# Interface mutations in a minibinder against KIF1B

The starting design was an 80-residue minibinder that lay against the kinesin-like protein KIF1B through its first and fourth helices.

Target sequence: GSSGSSGTPHLVNLNEDPLMSECLLYYIKDGITRVGQADAERRQDIVLSGAHIKEEHCIFRSERSNSGEVIVTLEPCERSETYVNGKRVSQPVQLRSGNRIIMGKNHVFRFNHPEQARAEREKTSGPSSG

Starting binder: NLLERGERNIRVLLNYLAEQMSPEFKKVAEEFIKKGDFDVNDPLFKRIIELMKEEGAYEDDISLLKFYVKQFKKYKKLLQ

Computed backbone of the complex, before any changes:
């Protein structure tokens, strides 16, 4: 059968308890993807539980630039515990493939951006002689 | 139950990896899934890890897969 969208930016759930993991992959499609609690007033696209997750915790904003590249920005909500590559973030930050994201105390993800990664590989091995 | 969830998570992770790796990886992964006896000592699994390293997979993915398979076997053993 047909495969999923392998080129779409996504999060890989790196939770250490594979028997308790409910969802391994979260795709970040064009527009806004909201992360928060199930009981938040505004519907959340990625629902995480735990005392350290805000009702509205953060958002991912995916936009296509003028050059055609997809740019994904992580925007933490006020005072949320959100970390990128081990550093607490309180302002929007552009994500790059391979970045590690921690939300709250124990929700660990790795951000993948296959098109971005492929483009980087082609630049290092591409038409340097041309 | 937890064994079914564990098996599903291993299958999902392997299928996800197969989407991004070589056809050889896909074949070996499908064989490992079909066999269904998830064990880190299985020659198929050792081949899967070898291919991941050769093809530049993230260390996080290698560690996650190893942990998933190890935990599955541990839990299955406790239930027998």
């Amino acid at each position: 059968g047909s495969s999923g969208s392998s080129g779409t930016p996504h999060l890989v759930n790196l939770n250490e308890d594979p028997l308790m993991s409910e969802c391994l992959l979260y795709y970040i499609k064009d527009g806004i993807t909201r992360v928060g609690q199930a009981d938040a007033e505004r519907r959340q696209d990625i629902v995480l539980s735990g005392a350290h997750i805000k009702e509205e915790h953060c958002i991912f904003r995916s936009e296509r630039s003028n050059s055609g590249e997809v740019i994904v920005t992580l925007e933490p909500c006020e005072r949320s515990e959100t970390y990128v590559n081990g550093k607490r973030v309180s302002q929007p930050v552009q994500l790059r493939s391979g970045n590690r994201i921690i939300m709250g105390k124990n929700h660990v993800f790795r951000f993948n951006h296959p098109e971005q990664a492929r483009a980087e590989r082609e630049k290092t091995s591409g038409p340097s002689s041309g | 139950n937890l064994l079914e969830r564990g098996e599903r998570n291993i299958r999902v992770l392997l299928n996800y990896l197969a989407e991004q790796m070589s056809p050889e990886f896909k074949k070996v992964a499908e064989e490992f899934i079909k066999k269904g006896d998830f064990d880190v000592n299985d020659p198929l699994f050792k081949r899967i890890i070898e291919l991941m390293k050769e093809e530049g997979a993230y260390e996080d993915d290698i560690s996650l897969l190893k942990f998933y398979v190890k935990q599955f076997k541990k839990y299955k053993k406790l239930l027998q």

Helix 1 ran from the target's Pro18–Leu24 loop to the strand residues His10, Val12 and Leu25. Helix 4 met target Leu14, Glu16, Pro18 and Leu19, while its Asp60 and Asp61 paired with target Arg100 and Arg110. All structures and effects on binding were computed rather than measured. Each candidate was made from, and compared with, the best design so far, called the reference.

## Y16F+E19H

What Y16F+E19H did was reduce predicted binding. Binder Tyr16, in helix 1, had hydrogen-bonded to target His10 and Asn112, while nearby Glu19 only grazed target Ser6. Phenylalanine lacks tyrosine's hydroxyl, which may have mattered, but the candidate could not be placed reliably on the target.

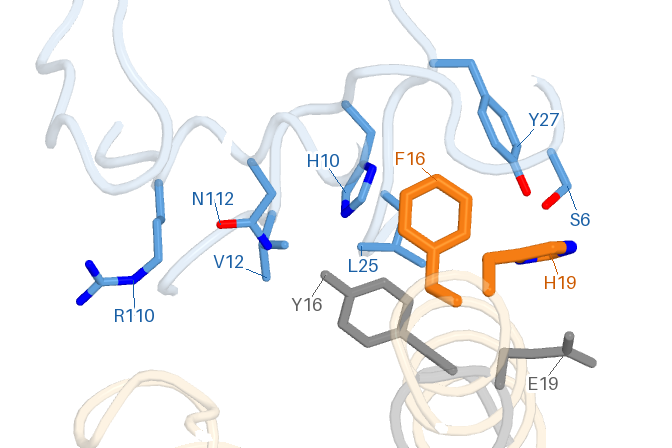
Y16F+E19H, with old side chains in gray, new ones in orange, and target residues including Ser6, His10 and Asn112 in blue. Only one of the repeated predictions is pictured each time, with dashes for its possible hydrogen bonds; the text follows the consensus of the predictions, so the two can differ.

## Y58K+D60L

Computed for Y58K+D60L was weaker binding to the target. The binder's loop residue Tyr58 had rested against target Gly98 and Arg110, and its Asp60 had formed a salt bridge with target Arg100. No dependable pose emerged, but adding a positive charge and removing a negative one plausibly suited these arginines poorly.

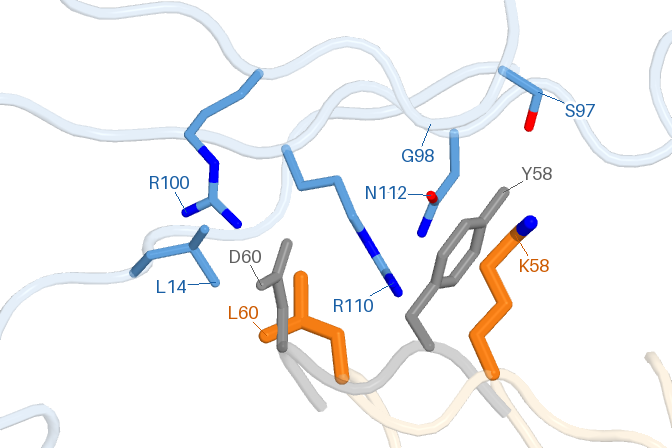
Y58K+D60L with target Leu14, Gly98, Arg100 and Arg110.

## N9Q+Y58V

By the model's reckoning, the N9Q+Y58V variant was a weaker binder than the reference. Binder Asn9, in helix 1, had hydrogen-bonded to the target backbone at Pro18 and Ser21. Glutamine moves the amide farther out, and valine lacks the broad ring of binder Tyr58. With the new contacts uncertain, either mutation could have been responsible.

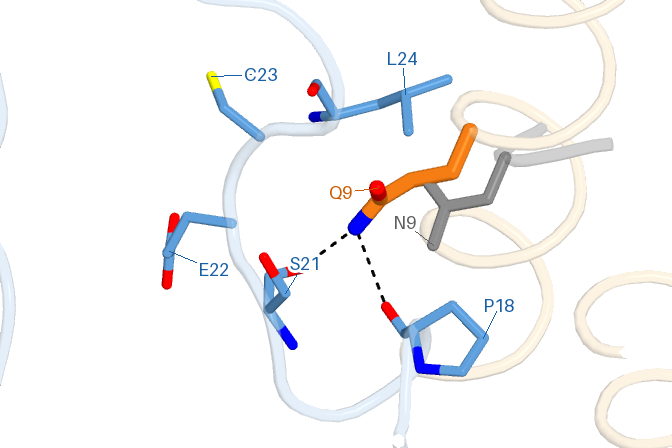
N9Q with target Pro18, Ser21 and Leu24.

## L13F+Y16F

With L13F+Y16F in the binder, affinity was predicted to fall. Binder Leu13, in helix 1, had made a nonpolar contact with target Leu24. A bulkier ring might have crowded that contact, while binder position 16 again lost its hydroxyl. The pose was too uncertain to confirm either explanation.

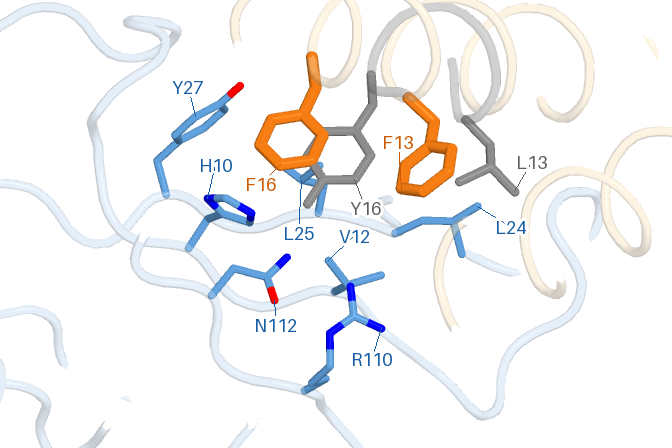
L13F+Y16F with target His10, Leu24, Leu25 and Asn112.

## L13M+D60T

Evaluation of L13M+D60T gave a looser predicted binder than the reference. Methionine kept binder position 13 hydrophobic, but threonine at position 60 could not maintain the salt bridge to target Arg100. The lost charge was a plausible cause, although the candidate's placement was unresolved.

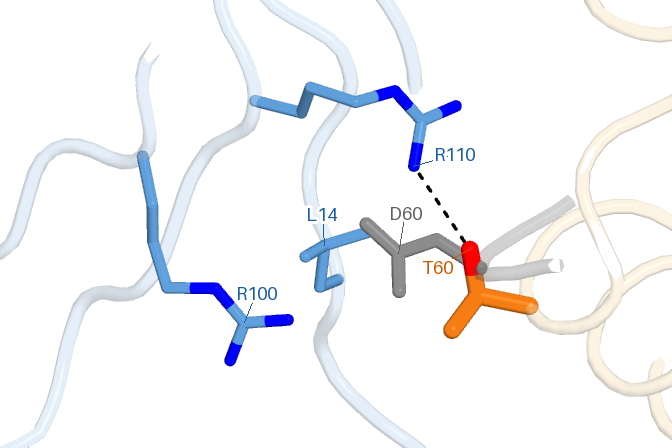
D60T with target Leu14, Arg100 and Arg110.

## Y16S+Q20N

For Y16S+Q20N, the computed binding verdict was unfavorable. Both mutations shortened side chains in helix 1, where the Tyr16 ring had covered target His10, Val12 and Leu25, and binder Gln20 had just reached target Asn112. No reliable pose was available to explain the decline.

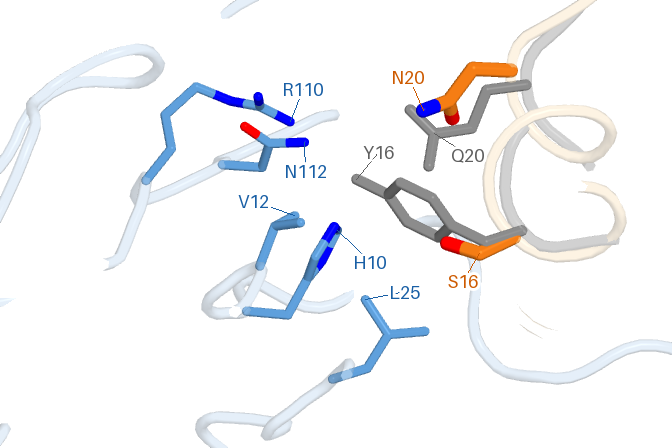
Y16S+Q20N laid onto the earlier design's pose, with target His10, Val12, Leu25 and Asn112.

## L13Y+D61F

In essence, L13Y+D61F reduced modelled binding. Aromatic rings replaced both the binder leucine touching target Leu24 and the binder aspartate paired with target Arg110. Added bulk or lost charge could have contributed, but the new arrangement remained uncertain.

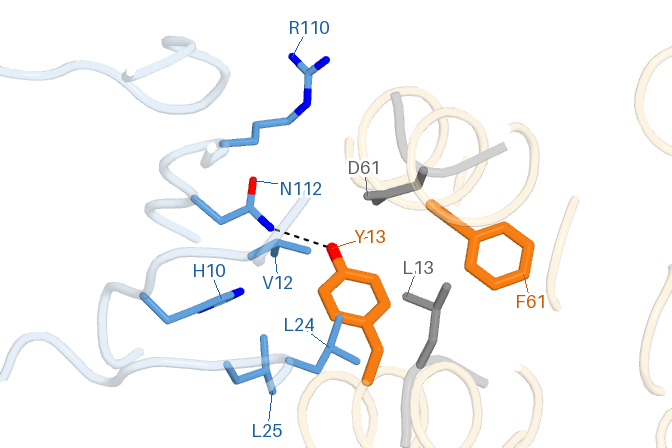
L13Y+D61F with target Leu24, Leu25 and Arg110.

## Y16F+F67W

The computation for Y16F+F67W indicated weaker binding. Binder Phe67, in helix 4, had lain against target Glu16 and Pro18, and tryptophan needs more room. No trustworthy pose was obtained. Every candidate containing Y16F had fared worse, suggesting a role for hydrogen bonding there, though it was never tested alone. The starting design remained the reference.

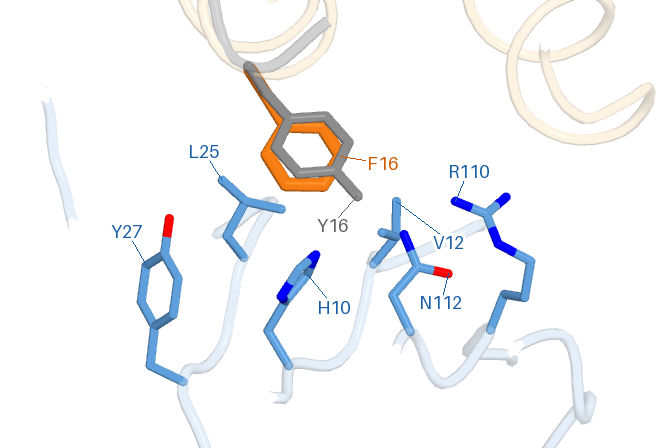
Y16F laid onto the earlier design's pose, with target His10, Val12, Leu25 and Asn112.

## G6V+K26A

The model rated G6V+K26A a far stronger binder than the reference. Binder Gly6, in helix 1, had only brushed target Leu19, whereas valine supplied a nonpolar side chain against target Pro18. Binder position 26, in helix 2, made no lasting target contact as lysine or alanine.

Elsewhere, binder Arg5 lost contact with target Leu19, and target Pro18 lost its hydrogen bond from binder Asn9 and its contact with binder Phe67. Filling the space left by glycine was the likelier source of the gain, although the mutations were not separated. Both were carried forward in the new reference.

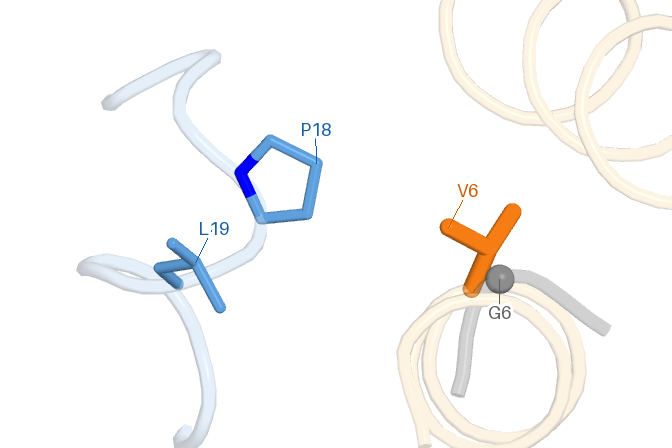
G6V with target Pro18 and Leu19.

## E19D+Y58S

When the binder carried E19D+Y58S, its expected affinity fell sharply. In the reference, binder Glu19 hydrogen-bonded to the backbone of target Gly4, and binder Tyr58 covered target Gly98 and Arg110. The shorter replacements may have failed to reach these partners, but their contacts could not be established.

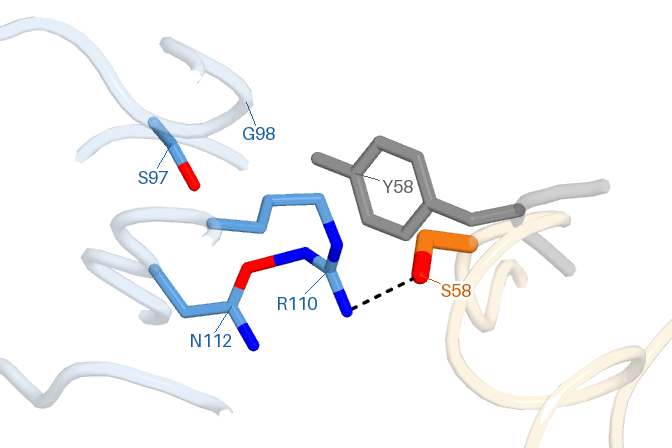
Y58S with target Ser97, Gly98, Arg110 and Asn112.

## N15Q+L64R

When N15Q+L64R was evaluated, the result was a much looser predicted binder than the reference. Binder Asn15, in helix 1, had no persistent target contact, while Leu64, in helix 4, lightly touched target Asn13, Leu14 and Leu24. The pose was unresolved, but a long, charged arginine may have been hard to accommodate beside those leucines.

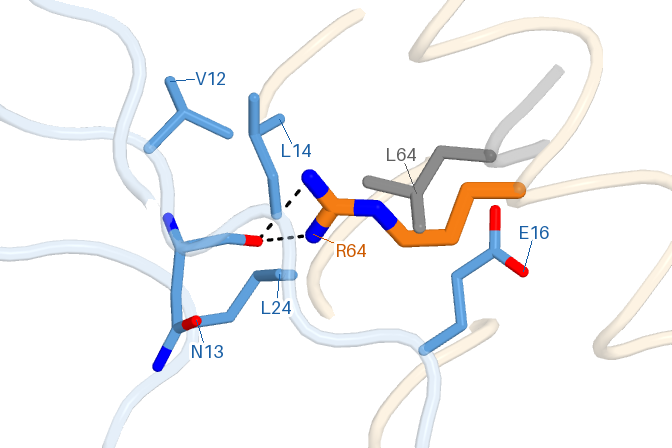
L64R with target Asn13, Leu14, Glu16 and Leu24.

## N9R+N41D

On N9R+N41D, the predicted binding verdict was strongly favorable. Binder Asn9 had only skimmed target Leu24 in the reference. Arginine lay along target Met20 and Leu24 and hydrogen-bonded to the backbone of target Glu22. Its long aliphatic stem and polar tip appeared well matched to a loop offering both nonpolar side chains and accessible backbone. Binder position 41, in a loop, had no stable target contact before or after, though an indirect contribution could not be excluded.

Binder Arg5 and Val6 also gained contact with target Met20, and binder Ser63 formed a hydrogen bond to target Glu16. Binder Val6, Val12 and Tyr58 gave up contacts with target Pro18, Leu25 and Gly98, respectively. This candidate became the reference.

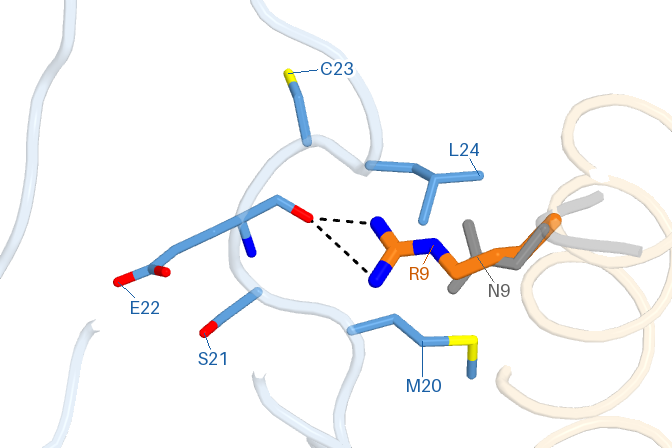
N9R with target Met20, Glu22 and Leu24.

## D60E+Y68H

The effect of D60E+Y68H was to reduce predicted binding. In helix 4, Glu60 retained the contact with target Leu14 and the salt bridge to target Arg100, and binder His68 touched target Met20 as tyrosine had. Binder Ser63 lost its hydrogen bond to target Glu16. These modest differences did not clearly explain the result.

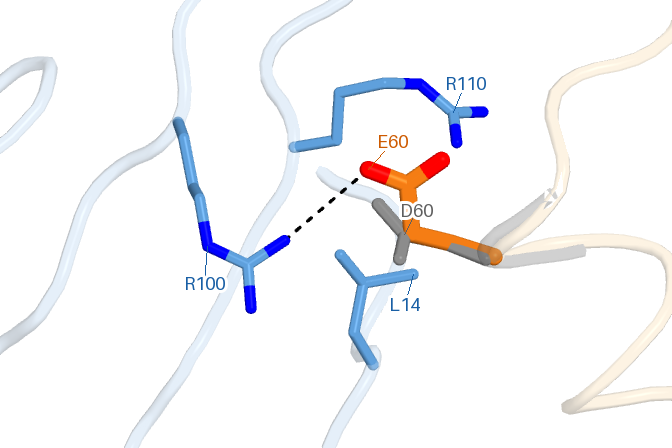
D60E with target Leu14, Arg100 and Arg110.

## Y16S+D61H

By the model's estimate, Y16S+D61H was about as good a binder as the reference. Binder Ser16 kept the hydrogen bonds to target His10 and Asn112 without the ring's packing, and binder His61 lay against target Arg110 in place of the salt bridge.

Binder Leu2, Val12 and Glu19 gained interactions with target Met20, Leu25 and the Gly7 backbone, respectively. These may have offset the losses, which extended to binder Leu13, Ser63 and Tyr68. Neither mutation was kept.

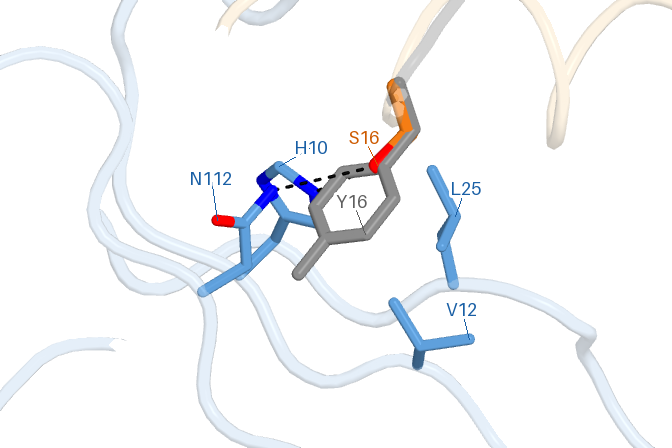
Y16S with target His10, Val12, Leu25 and Asn112, the old binder laid onto the new pose.

## Y16L+D60E

With Y16L+D60E in place, affinity was expected to fall steeply. Binder Leu16 touched target Arg110 and Asn112, without tyrosine's hydrogen bonds or its packing against target His10, Val12 and Leu25. Binder Glu60 kept the salt bridge to target Arg100 but left target Leu14, and binder Leu13 and Ser63 also lost contacts. A purely nonpolar residue at binder position 16 again seemed a poor match.

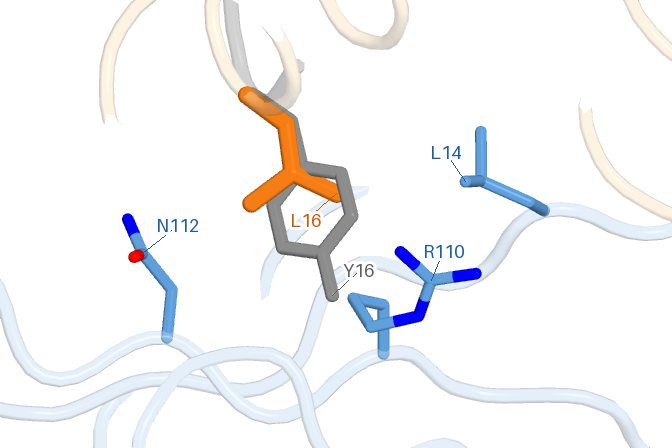
Y16L with target Leu14, Arg110 and Asn112, the old binder laid onto the new pose.

## L2Q+L64I

Assessment of L2Q+L64I yielded a looser modelled binder than the reference. Binder position 2, at the start of helix 1, stayed in marginal contact with target Pro18, Leu19 and Met20. Binder Leu64 had rested on target Leu14 and Glu16, but isoleucine retained only the latter, suggesting that its branch nearer the backbone fitted less well.

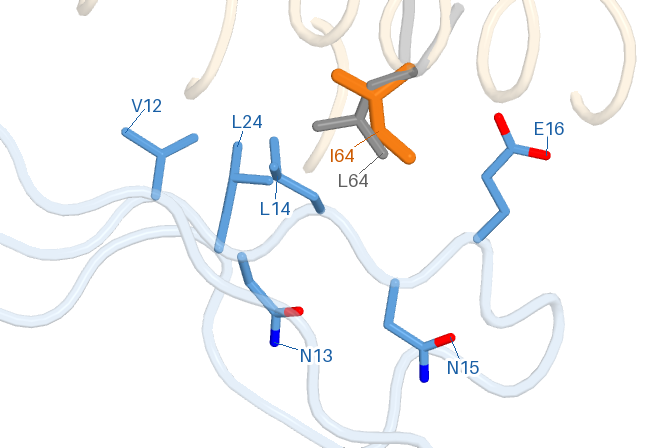
L64I with target Leu14, Glu16 and Leu24.

## R9G+D60I

For R9G+D60I, the modelled binding verdict was strongly unfavorable. Glycine removed the binder side chain spanning target Met20, Glu22 and Leu24, and isoleucine removed the charge facing target Arg100. The candidate had no dependable placement, consistent with losing anchors on both helices.

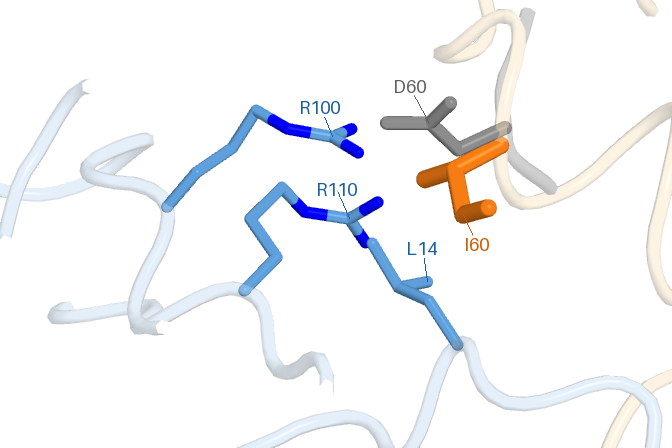
D60I laid onto the earlier design's pose, with target Leu14, Arg100 and Arg110.

## Y16R+D60E

What Y16R+D60E did was boost predicted binding. Binder Arg16 preserved packing against target His10 and Leu25 and exchanged tyrosine's hydrogen bonds for one to target Tyr27. Binder Glu60 stayed against target Leu14 and formed salt bridges to target Arg110 as well as Arg100. Binder Glu19 gained a hydrogen bond to the target's Gly7 backbone and contact with its Pro114, while target Met20 gained binder Leu2 and lost binder Tyr68.

Because D60E had also appeared in poorer candidates, any benefit from it probably depended on the accompanying mutation. Both mutations were kept.

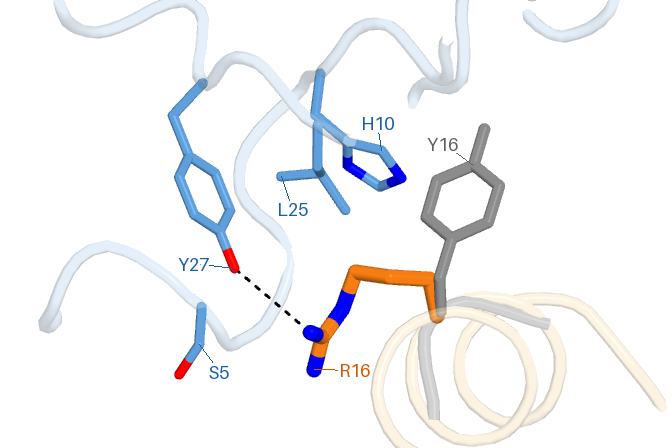
Y16R with target Ser5, His10, Leu25 and Tyr27, the old binder laid onto the new pose.

## G6V+N9R+Y16R+K26A+N41D+D60E

The best design combined these mutations. It had a confidently modelled interface and was predicted to bind far better than the starting design.

Final binder: NLLERVERRIRVLLNRLAEQMSPEFAKVAEEFIKKGDFDVDDPLFKRIIELMKEEGAYEEDISLLKFYVKQFKKYKKLLQ

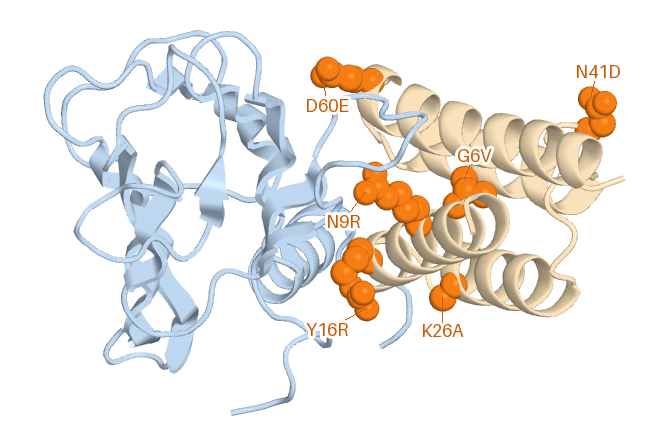
The final complex, with the target in pale blue, the binder in pale orange and side chains that differ from the start as orange spheres.

## What the predictions favored

Along binder helix 1, the predictions favored a small hydrophobic residue at position 6 and arginine at position 9, which together covered target Met20 and Leu24 and reached the loop's backbone. Binder position 16 did best with a side chain able both to pack and to hydrogen-bond, as arginine and tyrosine did. Serine there was tolerated in one pairing but not another.

Opposite target Arg100 and Arg110, the favored binder arrangement was tyrosine at 58 and acids at 60 and 61, although histidine at 61 was tolerated alongside Y16S. Leucine was preferred at binder position 64, against target Leu14.

The changes to avoid in the binder appeared to be purely nonpolar residues at 16, removal of Arg9 or the Tyr58 ring, loss of charge at 60, and substitution of Leu13 or Leu64. Since every mutation was tested in a pair, these preferences remain inferences about individual positions.